Fitting an antibody Fv to a Cryptosporidium glutaredoxin domain

The chemical problem at this site is to cover greasy side chains while also satisfying an exposed strand backbone and the charged residues around it. The target is a glutaredoxin domain-containing protein from Cryptosporidium. All structures and changes in binding described here came from computation, and none was checked by experiment.

Target sequence: MNSIKLLVESFISSGDICVISKSYCPYCIKAINSLKSAGYSPLVMQIDGRVDTKEIQDYCRELTGSGTVPRVFVKGRFIGGCDDTLKLLEDGSLSSFVETI

Starting Fv: VH: EVQLQESGPSLVKPSQTLSLTCSVTGDSVSSKLWSWIRKFPGNKLEYMGYILLSGGAVYHPSLKSRISITRDTSKNQYYLQLNSVTTEDTATYYCASWTLVVWGAGTTVTVSS VL: DIVLTQSPATLSVTPGDSVSLSCRASQSVVKALHWYQQKSHESPRLLIKYASKSVSGIPSRFSGSGSGTDFTLSINSVETEDFGMYFCQQTKNVIPTFGGGTKLEIK

Predicted structure:
């Protein structure tokens, strides 16, 4: 079993909302701040500056179809990047995903 | 009330492309995440993939090389395309909401010469 | 991938019996395990979410238990409309997987 797979899967199952992020990425900052402003407490894994950043992004590509950041998960399930998250927040849909799942 | 209805061919020849449509009523196709699931003969269920609000899609690893899930907001539909089918793709295909609470009635597709 | 193994494959009962259906996961899914019913010529119907949480509109005779790798769906006093297929499903992975199903049939 791949140690990167264990790392990522353990993280994305660790809270209601989990974000794989790079600390300098404007889309990551926007998604995280928008989630916080809406009253959520996302858990964040900052992957920049790690030795294994590329391997994490490669696994995210396998898992979600893209290695870009942010990667946003609700109760272990992938809901999208920044644009996807903002649309769910904009129409109020995200709360039903957290509560229903 | 959200309703989903599958449509498409019931018979497809090996090596061809299977194309299915899910028509969505009672909600916008672009406002939710939507799934395709199939049930094989012998009652095995496989989650094939889903479409994101952005229009990107997430696929089962075994299908990635030959599957496409897309949508058309103007028709309020989303689609399954499965390339290079074999008899092992014979199944009942369902569209469903991402939460798997709302399902279509299913459409049976046979892959045969 | 997380494999879900359901047992028994077929369970024959008389209406009024109480039964338990088993789902075993190849690795821990914590509580991310859900149960579906599928009757002939119908689409699947969610019965229990997150191992033991009730779903609106589902009769109280359906209940679920378990955590980690071992999960049980219980039906207290089976009714004639309960016959059909029962599937477990895990959502710990981004792409969910289903168990092979248990057929509940009349004895």
């Amino acid at each position: 079993m791949n140690s990167i797979k264990l790392l990522v899967e353990s993280f994305i199952s660790s809270g209601d909302i989990c974000v794989i992020s790079k600390s300098y990425c404007p889309y990551c900052i926007k998604a995280i701040n928008s989630l916080k402003s809406a009253g959520y407490s996302p858990l964040v894994m900052q992957i920049d500056g790690r030795v294994d950043t590329k391997e994490i992004q490669d696994y995210c590509r396998e898992l979600t179809g893209s290695g870009t950041v942010p990667r946003v998960f609700v109760k272990g399930r992938f809901i999208g990047g920044c644009d996807d998250t903002l649309k769910l927040l904009e129409d109020g849909s995200l709360s039903s995903f957290v509560e229903t799942i | 009330e959200v309703q989903l209805q599958e449509s498409g061919p019931s018979l497809v020849k090996p090596s061809q492309t299977l194309s299915l449509t899910c028509s969505v009523t009672g909600d916008s196709v672009s406002s939710k995440l939507w799934s395709w699931i199939r049930k094989f003969p012998g009652n095995k269920l496989e989650y094939m993939g889903y479409i994101l609000l952005s229009g990107g899609a997430v696929y089962h690893p075994s299908l990635k090389s030959r599957i496409s899930i897309t949508r058309d907001t103007s028709k309020n539909q989303y689609y399954l395309q499965l390339n290079s089918v074999t008899t092992e793709d014979t199944a009942t295909y369902y569209c469903a909401s991402w939460t798997l609470v709302v399902w279509g009635a299913g459409t049976t597709v046979t892959v045969s010469s | 991938d997380i494999v879900l193994t359901q047992s028994p494959a077929t369970l024959s009962v008389t209406p009024g019996d109480s039964v338990s259906l088993s789902c075993r996961a190849s690795q821990s899914v914590v509580k991310a395990l859900h149960w579906y019913q599928q009757k002939s010529h119908e689409s699947p119907r969610l019965l229990i979410k997150y191992a033991s949480k009730s779903v609106s509109g589902i009769p109280s005779r359906f209940s679920g238990s378990g955590s980690g790798t071992d999960f049980t769906l219980s039906i207290n006093s089976v009714e004639t409309e309960d016959f059909g297929m029962y599937f477990c499903q895990q959502t710990k992975n981004v792409i969910p997987t289903f168990g092979g199903g248990t057929k509940l049939e009349i004895k």

H: and L: mark the antibody's heavy and light chains, and residues without a prefix belong to the target. Numbering is sequential along each chain and follows no antibody scheme.

In the starting model, CDR-H2 lay along the strand from Phe78 to Gly80 and reached the helix carrying Asp84, Lys87 and Leu88. CDR-H3 met Arg77, Ile79 and Phe97, while CDR-L3 covered Leu63, Phe73 and Phe78. A script chose the edits, and each mutant was built on the current lead and compared with it.

1. H:L52H put histidine in place of a CDR-H2 leucine that rested on Phe78, Ile79 and Gly80. The calculation strongly disfavored it, and the starting design remained the lead. No reliable pose emerged, so the new contacts are unknown. A rigid, polar imidazole is plausibly a poor substitute for leucine on this nonpolar stretch.

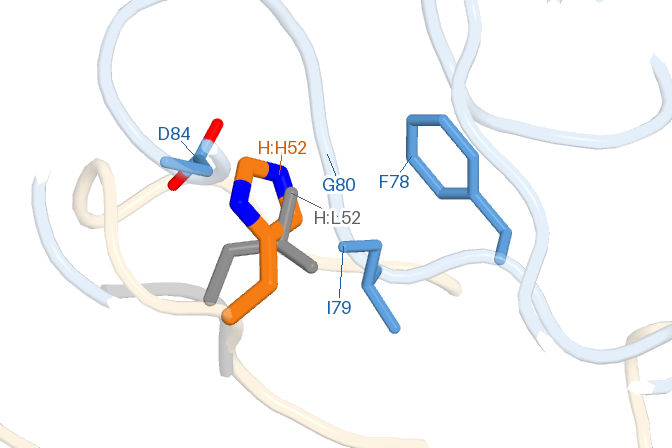
H:L52H laid onto the earlier design's pose near Phe78, Ile79, Gly80 and Asp84, with the old side chain gray, the new one orange and target residues blue. Only one of the repeated predictions is pictured each time, with dashes for its possible hydrogen bonds; a bond that most other predictions lack is treated as absent in the text.

2. L:K92R changed a CDR-L3 lysine that only grazed Ser13 and Gly76. This edit was predicted to boost binding and was carried forward. Arginine settled against Ser13 and hydrogen-bonded to it. Its longer reach and several donor groups probably made a firmer contact while keeping the positive charge.

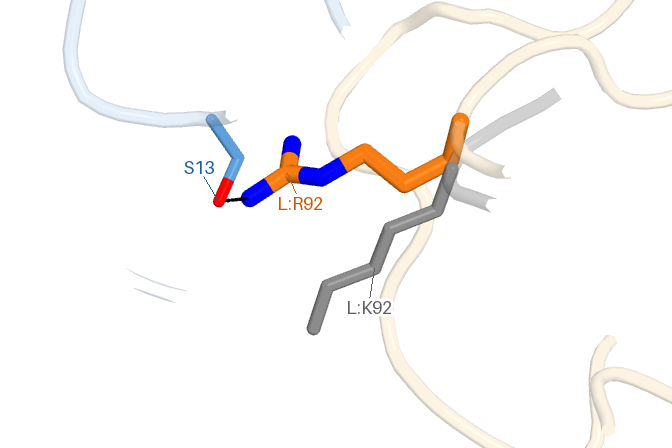
L:K92R shown with Ser13.

3. L:R92Y swapped that arginine, with its packing and hydrogen bond at Ser13, for tyrosine. The mutant scored far below the current lead. Tyrosine made both kinds of contact too, so these do not explain the drop. One possibility is that positive charge matters here, with acidic Glu9 nearby.

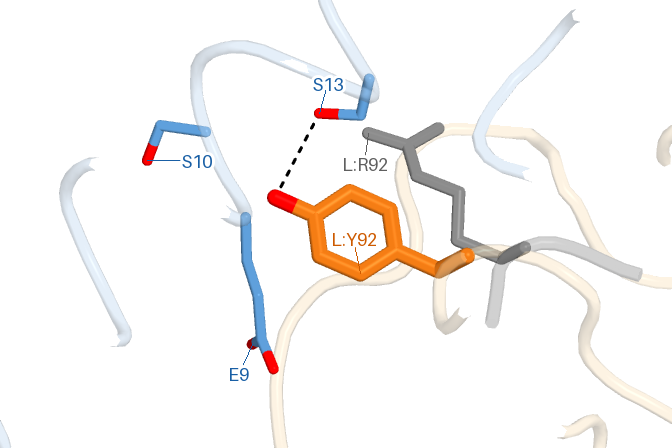
L:R92Y shown with Glu9, Ser10 and Ser13.

4. L:T91S removed a methyl group from a CDR-L3 threonine that leaned on Arg77. The calculation favored the edit, and it joined L:K92R in the current lead. Serine only brushed Lys75 and Arg77, but L:Val94 gained a backbone-to-backbone hydrogen bond with Gly76. The smaller residue may have let the loop sit more snugly.

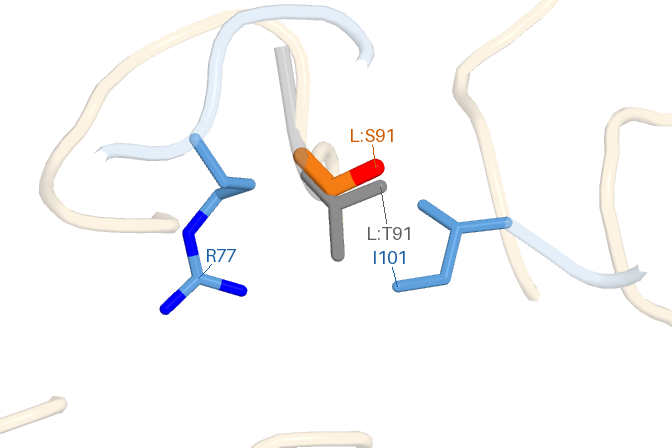
L:T91S shown with Arg77 and Ile101.

5. H:W98V replaced the CDR-H3 tryptophan lying against Arg77, Ile79 and Phe97. It was predicted to diminish binding and was dropped. Valine reached only Phe97. The contacts of H:Leu52 with Gly80 and L:Tyr50 with Thr100 also disappeared, as did the L:Val94 bond to Gly76. Valine was probably too short to span this patch.

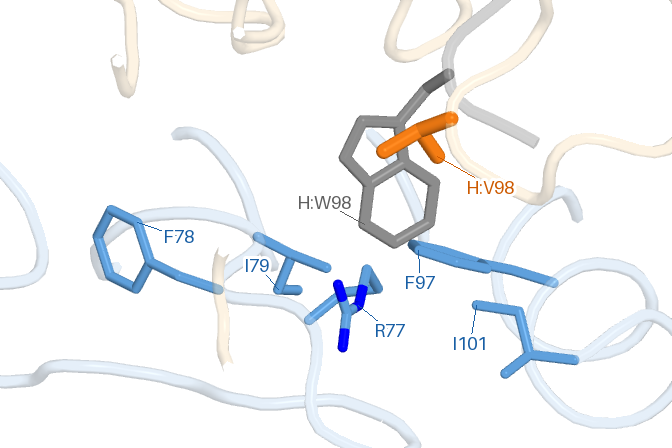
H:W98V shown with Arg77, Phe78, Ile79, Phe97 and Ile101.

6. H:L52T put threonine where leucine covered Phe78, Ile79 and Gly80. This mutant scored below the current lead. Threonine hydrogen-bonded to Asp84 but gave up the strand packing, and L:Tyr50 lost contact with Thr100. Together with the histidine result, this suggests that nonpolar coverage is worth more here than a polar group.

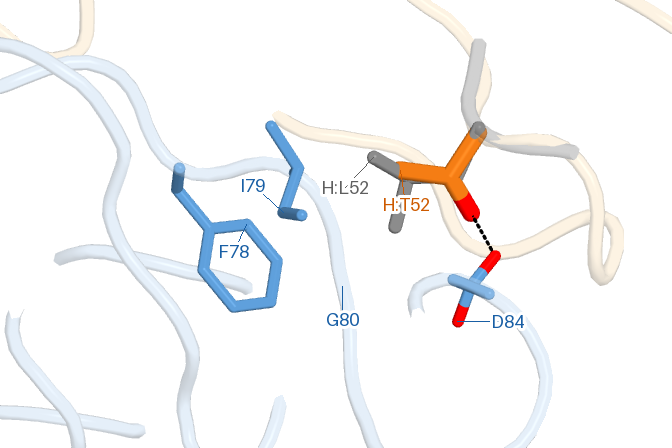
H:L52T shown with Phe78, Ile79, Gly80 and Asp84.

7. H:L53F enlarged a CDR-H2 leucine that packed against Lys87 and Leu88 and bonded to Asp84 through its backbone. The calculation disfavored the change. Phenylalanine kept all of this and added packing on Asp84, so the contacts offer no clear explanation. A flat ring may fit the helix surface less comfortably than leucine.

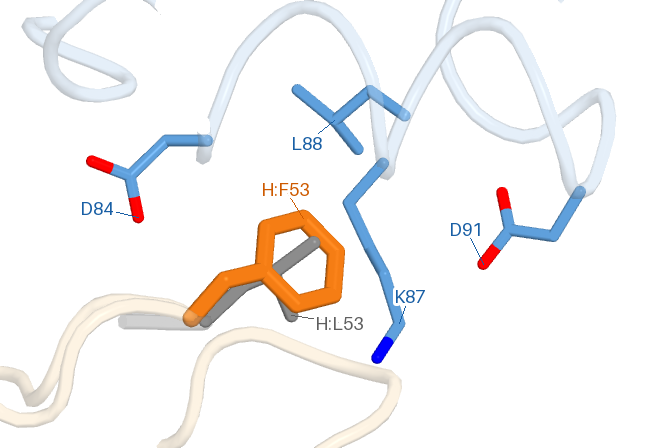
H:L53F shown with Asp84, Lys87, Leu88 and Asp91.

8. L:K49R altered a framework lysine with no lasting contact to the target. The mutant scored about level with the current lead and was not kept. Arginine found no stable partner either, as might be expected for a conservative swap outside the contact surface.

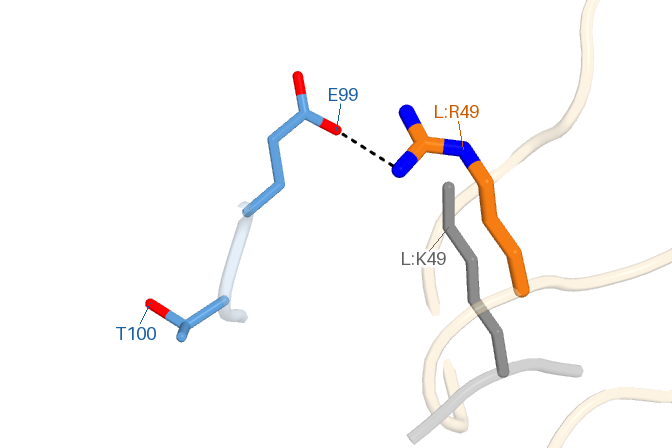
L:K49R shown with Glu99 and Thr100.

9. H:V58I added one carbon to a CDR-H2 valine touching Thr64 and Phe78. The predicted effect was to diminish binding. Isoleucine touched the same pair, while H:Lys32 gained packing on Ser93 and H:Trp98 a backbone bond to Arg77. However, H:Leu52 left Gly80 and L:Val94 lost its bond to Gly76, so the extra bulk may have shifted the Fv off its better seating.

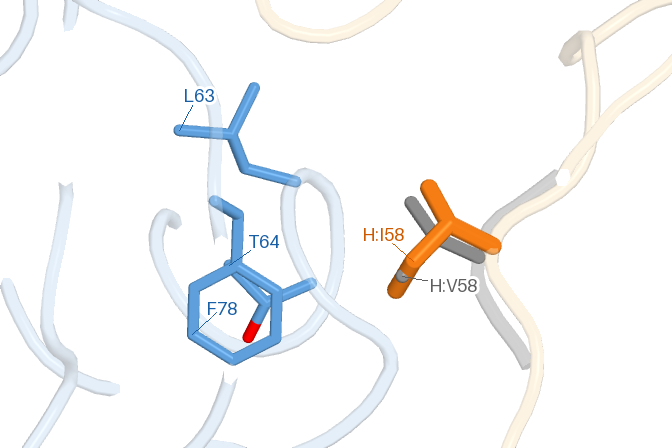
H:V58I shown with Leu63, Thr64 and Phe78.

10. H:S54K replaced a CDR-H2 serine that hydrogen-bonded to Asp84 through both backbone and hydroxyl. It scored below the current lead. Lysine lay against Asp83 and Asp84 and kept the backbone bond, but lost the side-chain one. A flexible positive charge near two acids apparently did not compensate for a well-placed hydroxyl.

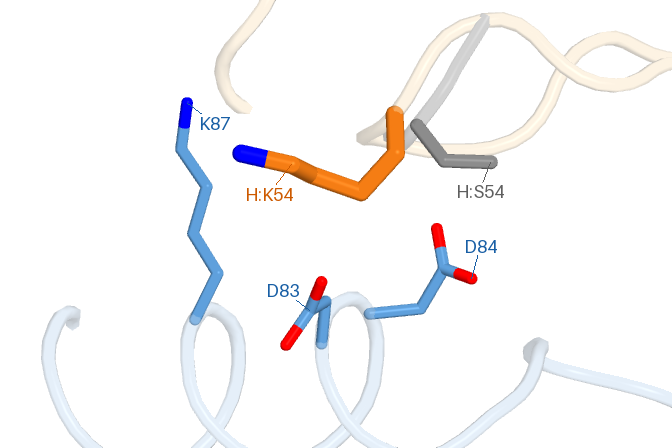
H:S54K shown with Asp83, Asp84 and Lys87.

11. L:V94T exchanged a methyl for a hydroxyl in CDR-L3, where valine covered Leu63, Phe73 and Phe78 and made backbone bonds to Gly76 and Arg77. The edit was disfavored by the calculation. Threonine bonded to the Phe78 backbone, and H:Trp98 gained a backbone bond to Arg77, but of valine's contacts only Leu63 survived. The shapes are similar, so polarity in this greasy cluster was the likely cost.

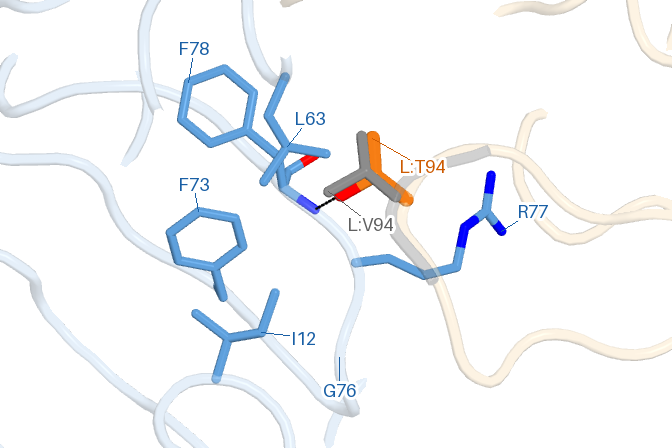
L:V94T shown with Ile12, Leu63, Phe73, Gly76, Arg77 and Phe78.

12. L:N93L changed a CDR-L3 asparagine in faint contact with Gly76 and Arg77. This was predicted to diminish binding. Leucine merely skimmed those residues and Glu9, and neighboring L:Val94 lost its bond to Gly76. Asparagine may help hold the loop in shape despite touching so little.

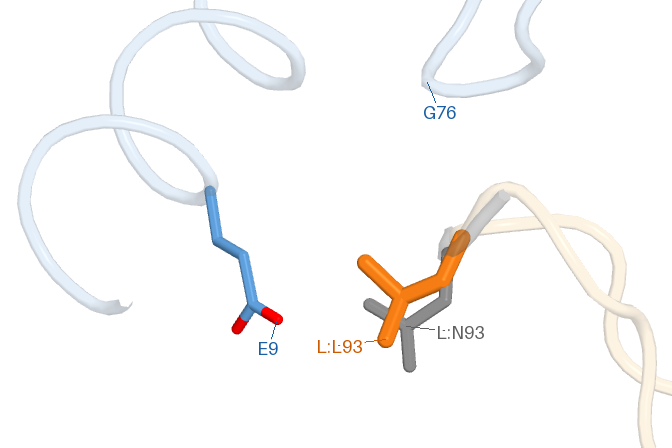
L:N93L shown with Glu9 and Gly76.

13. H:W98F put phenylalanine in place of the tryptophan on Arg77, Ile79 and Phe97. The mutant scored above the current lead and replaced it, now carrying this edit along with both light-chain edits. All three partners were retained, so the contacts do not account for the gain. A single ring may span the patch, as valine could not, while fitting more easily than an indole.

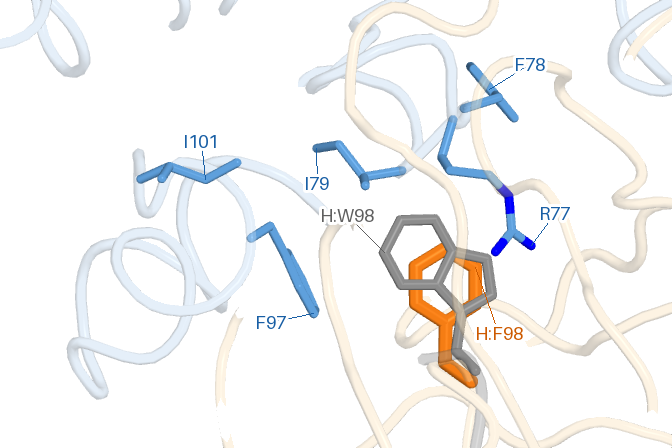
H:W98F shown with Arg77, Phe78, Ile79, Phe97 and Ile101.

14. H:L53D introduced an acid where leucine met Lys87 and Leu88 and made a backbone bond to Asp84. It was predicted to diminish binding sharply. Aspartate kept only the packing on Lys87. Lost hydrophobic contact and repulsion from Asp84 probably outweighed any attraction to the lysine.

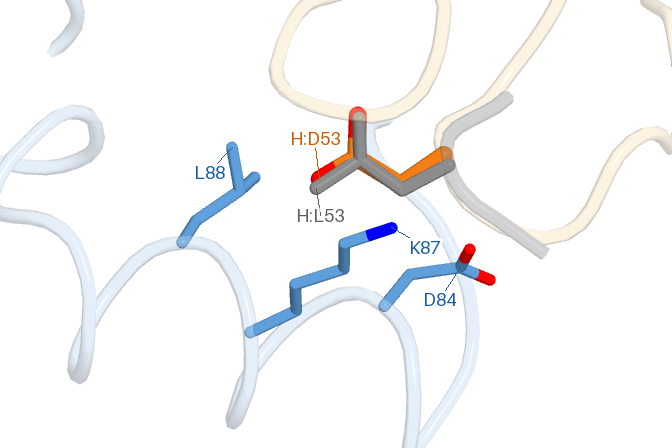
H:L53D shown with Asp84, Lys87 and Leu88.

15. H:S31A removed the hydroxyl from a CDR-H1 serine that scarcely reached Asp91. The calculation showed essentially no preference, and the lead stayed as it was. Alanine made the same glancing contact, suggesting that the hydroxyl contributed little.

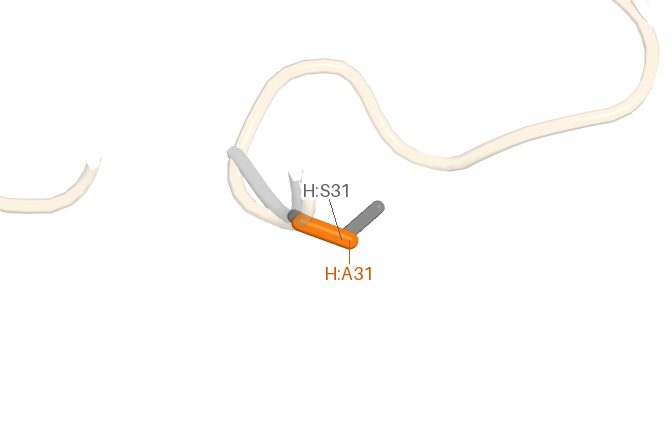
H:S31A, with no target residue close enough to be drawn.

16. L:K53R changed a CDR-L2 lysine resting on Ile101. Predicted binding was about unchanged, and lysine was retained. Arginine traded that packing for a hydrogen bond to the Glu99 backbone, apparently an even exchange at the rim of the site.

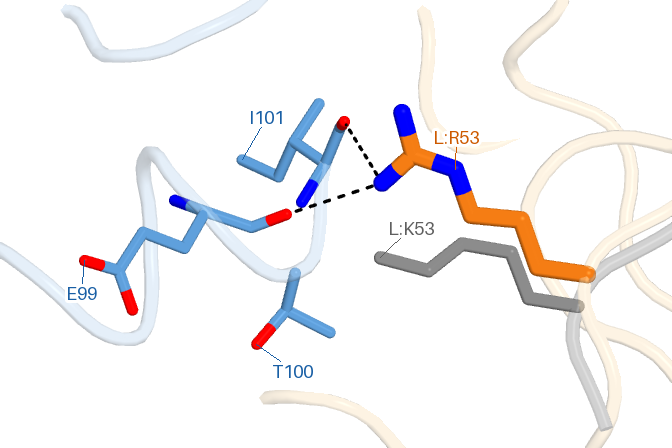
L:K53R shown with Glu99, Thr100 and Ile101.

17. H:S54T added a methyl to the serine holding Asp84 by backbone and hydroxyl. It scored roughly the same as the current lead and was not adopted. Threonine kept both bonds and packed against Asp83, Asp84 and Lys87, while H:Leu52 also reached Asp84. Compared with the lysine mutant, this suggests that the hydroxyl mattered and extra packing added little.

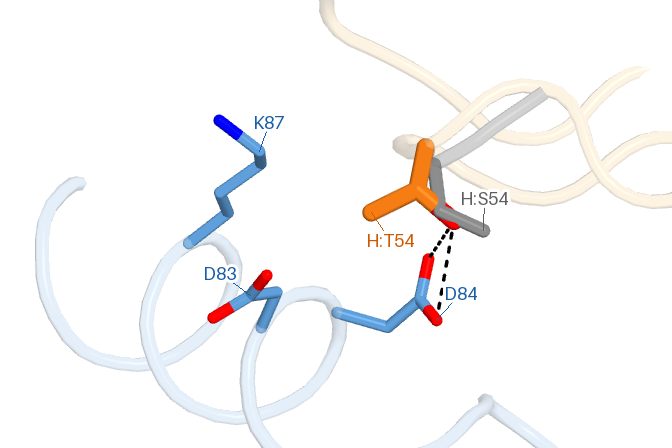
H:S54T shown with Asp83, Asp84 and Lys87.

18. H:Y50T shortened a CDR-H2 tyrosine that hydrogen-bonded to the Phe78 backbone. The calculation heavily disfavored it. Threonine lost that bond and only grazed Arg77. Although H:Phe98 gained a backbone bond to Arg77, H:Tyr47 lost its bond to that residue and H:Leu52 left Gly80. The ring probably both delivered the hydroxyl to the strand and supported its neighbors.

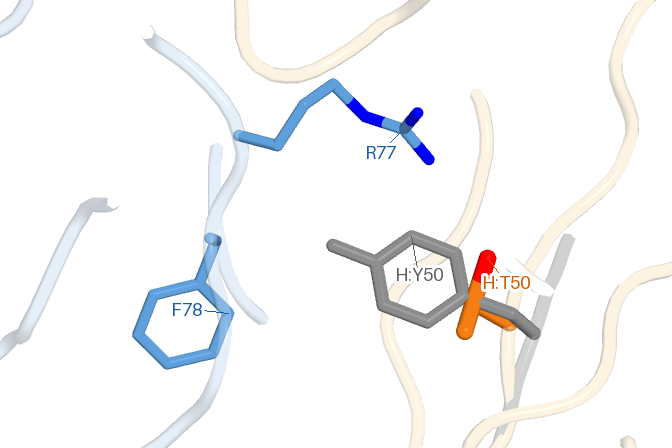
H:Y50T shown with Arg77 and Phe78.

The best design overall was mutant 13, combining L:K92R, L:T91S and H:W98F. It scored far above the starting Fv, and its interface was modelled with confidence.

Final Fv: VH: EVQLQESGPSLVKPSQTLSLTCSVTGDSVSSKLWSWIRKFPGNKLEYMGYILLSGGAVYHPSLKSRISITRDTSKNQYYLQLNSVTTEDTATYYCASFTLVVWGAGTTVTVSS VL: DIVLTQSPATLSVTPGDSVSLSCRASQSVVKALHWYQQKSHESPRLLIKYASKSVSGIPSRFSGSGSGTDFTLSINSVETEDFGMYFCQQSRNVIPTFGGGTKLEIK

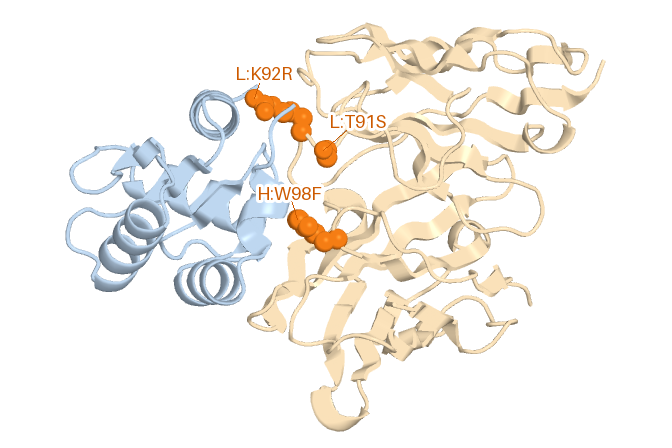
The whole final complex, with the target pale blue, the binder pale orange and side chains that differ from the start as orange spheres.

For this target, the predictions favored a binder built around the strand from Arg77 to Gly80 and its hydrophobic neighbors. That meant leucine at H:52 over the strand, leucine at H:53 against Lys87 and Leu88, and valines at H:58 and L:94 around Phe78. At H:98 they favored an aromatic ring across Arg77, Ile79 and Phe97, with phenylalanine ahead of tryptophan.

The preferred polar partners were tyrosine at H:50 for the Phe78 backbone, serine or threonine at H:54 for Asp84, and arginine at L:92 for Ser13. CDR-L3 also fared better with a small serine at L:91 and asparagine left at L:93. Conservative swaps at H:31, L:49 and L:53 made little predicted difference.

The predictions argued against polar or charged replacements at H:52, H:53 and L:94, extra bulk at H:53 and H:58, and short side chains at H:50 and H:98. They also disfavored lysine at H:54 and tyrosine at L:92. A new hydrogen bond did not pay for lost hydrophobic packing in the core of this site.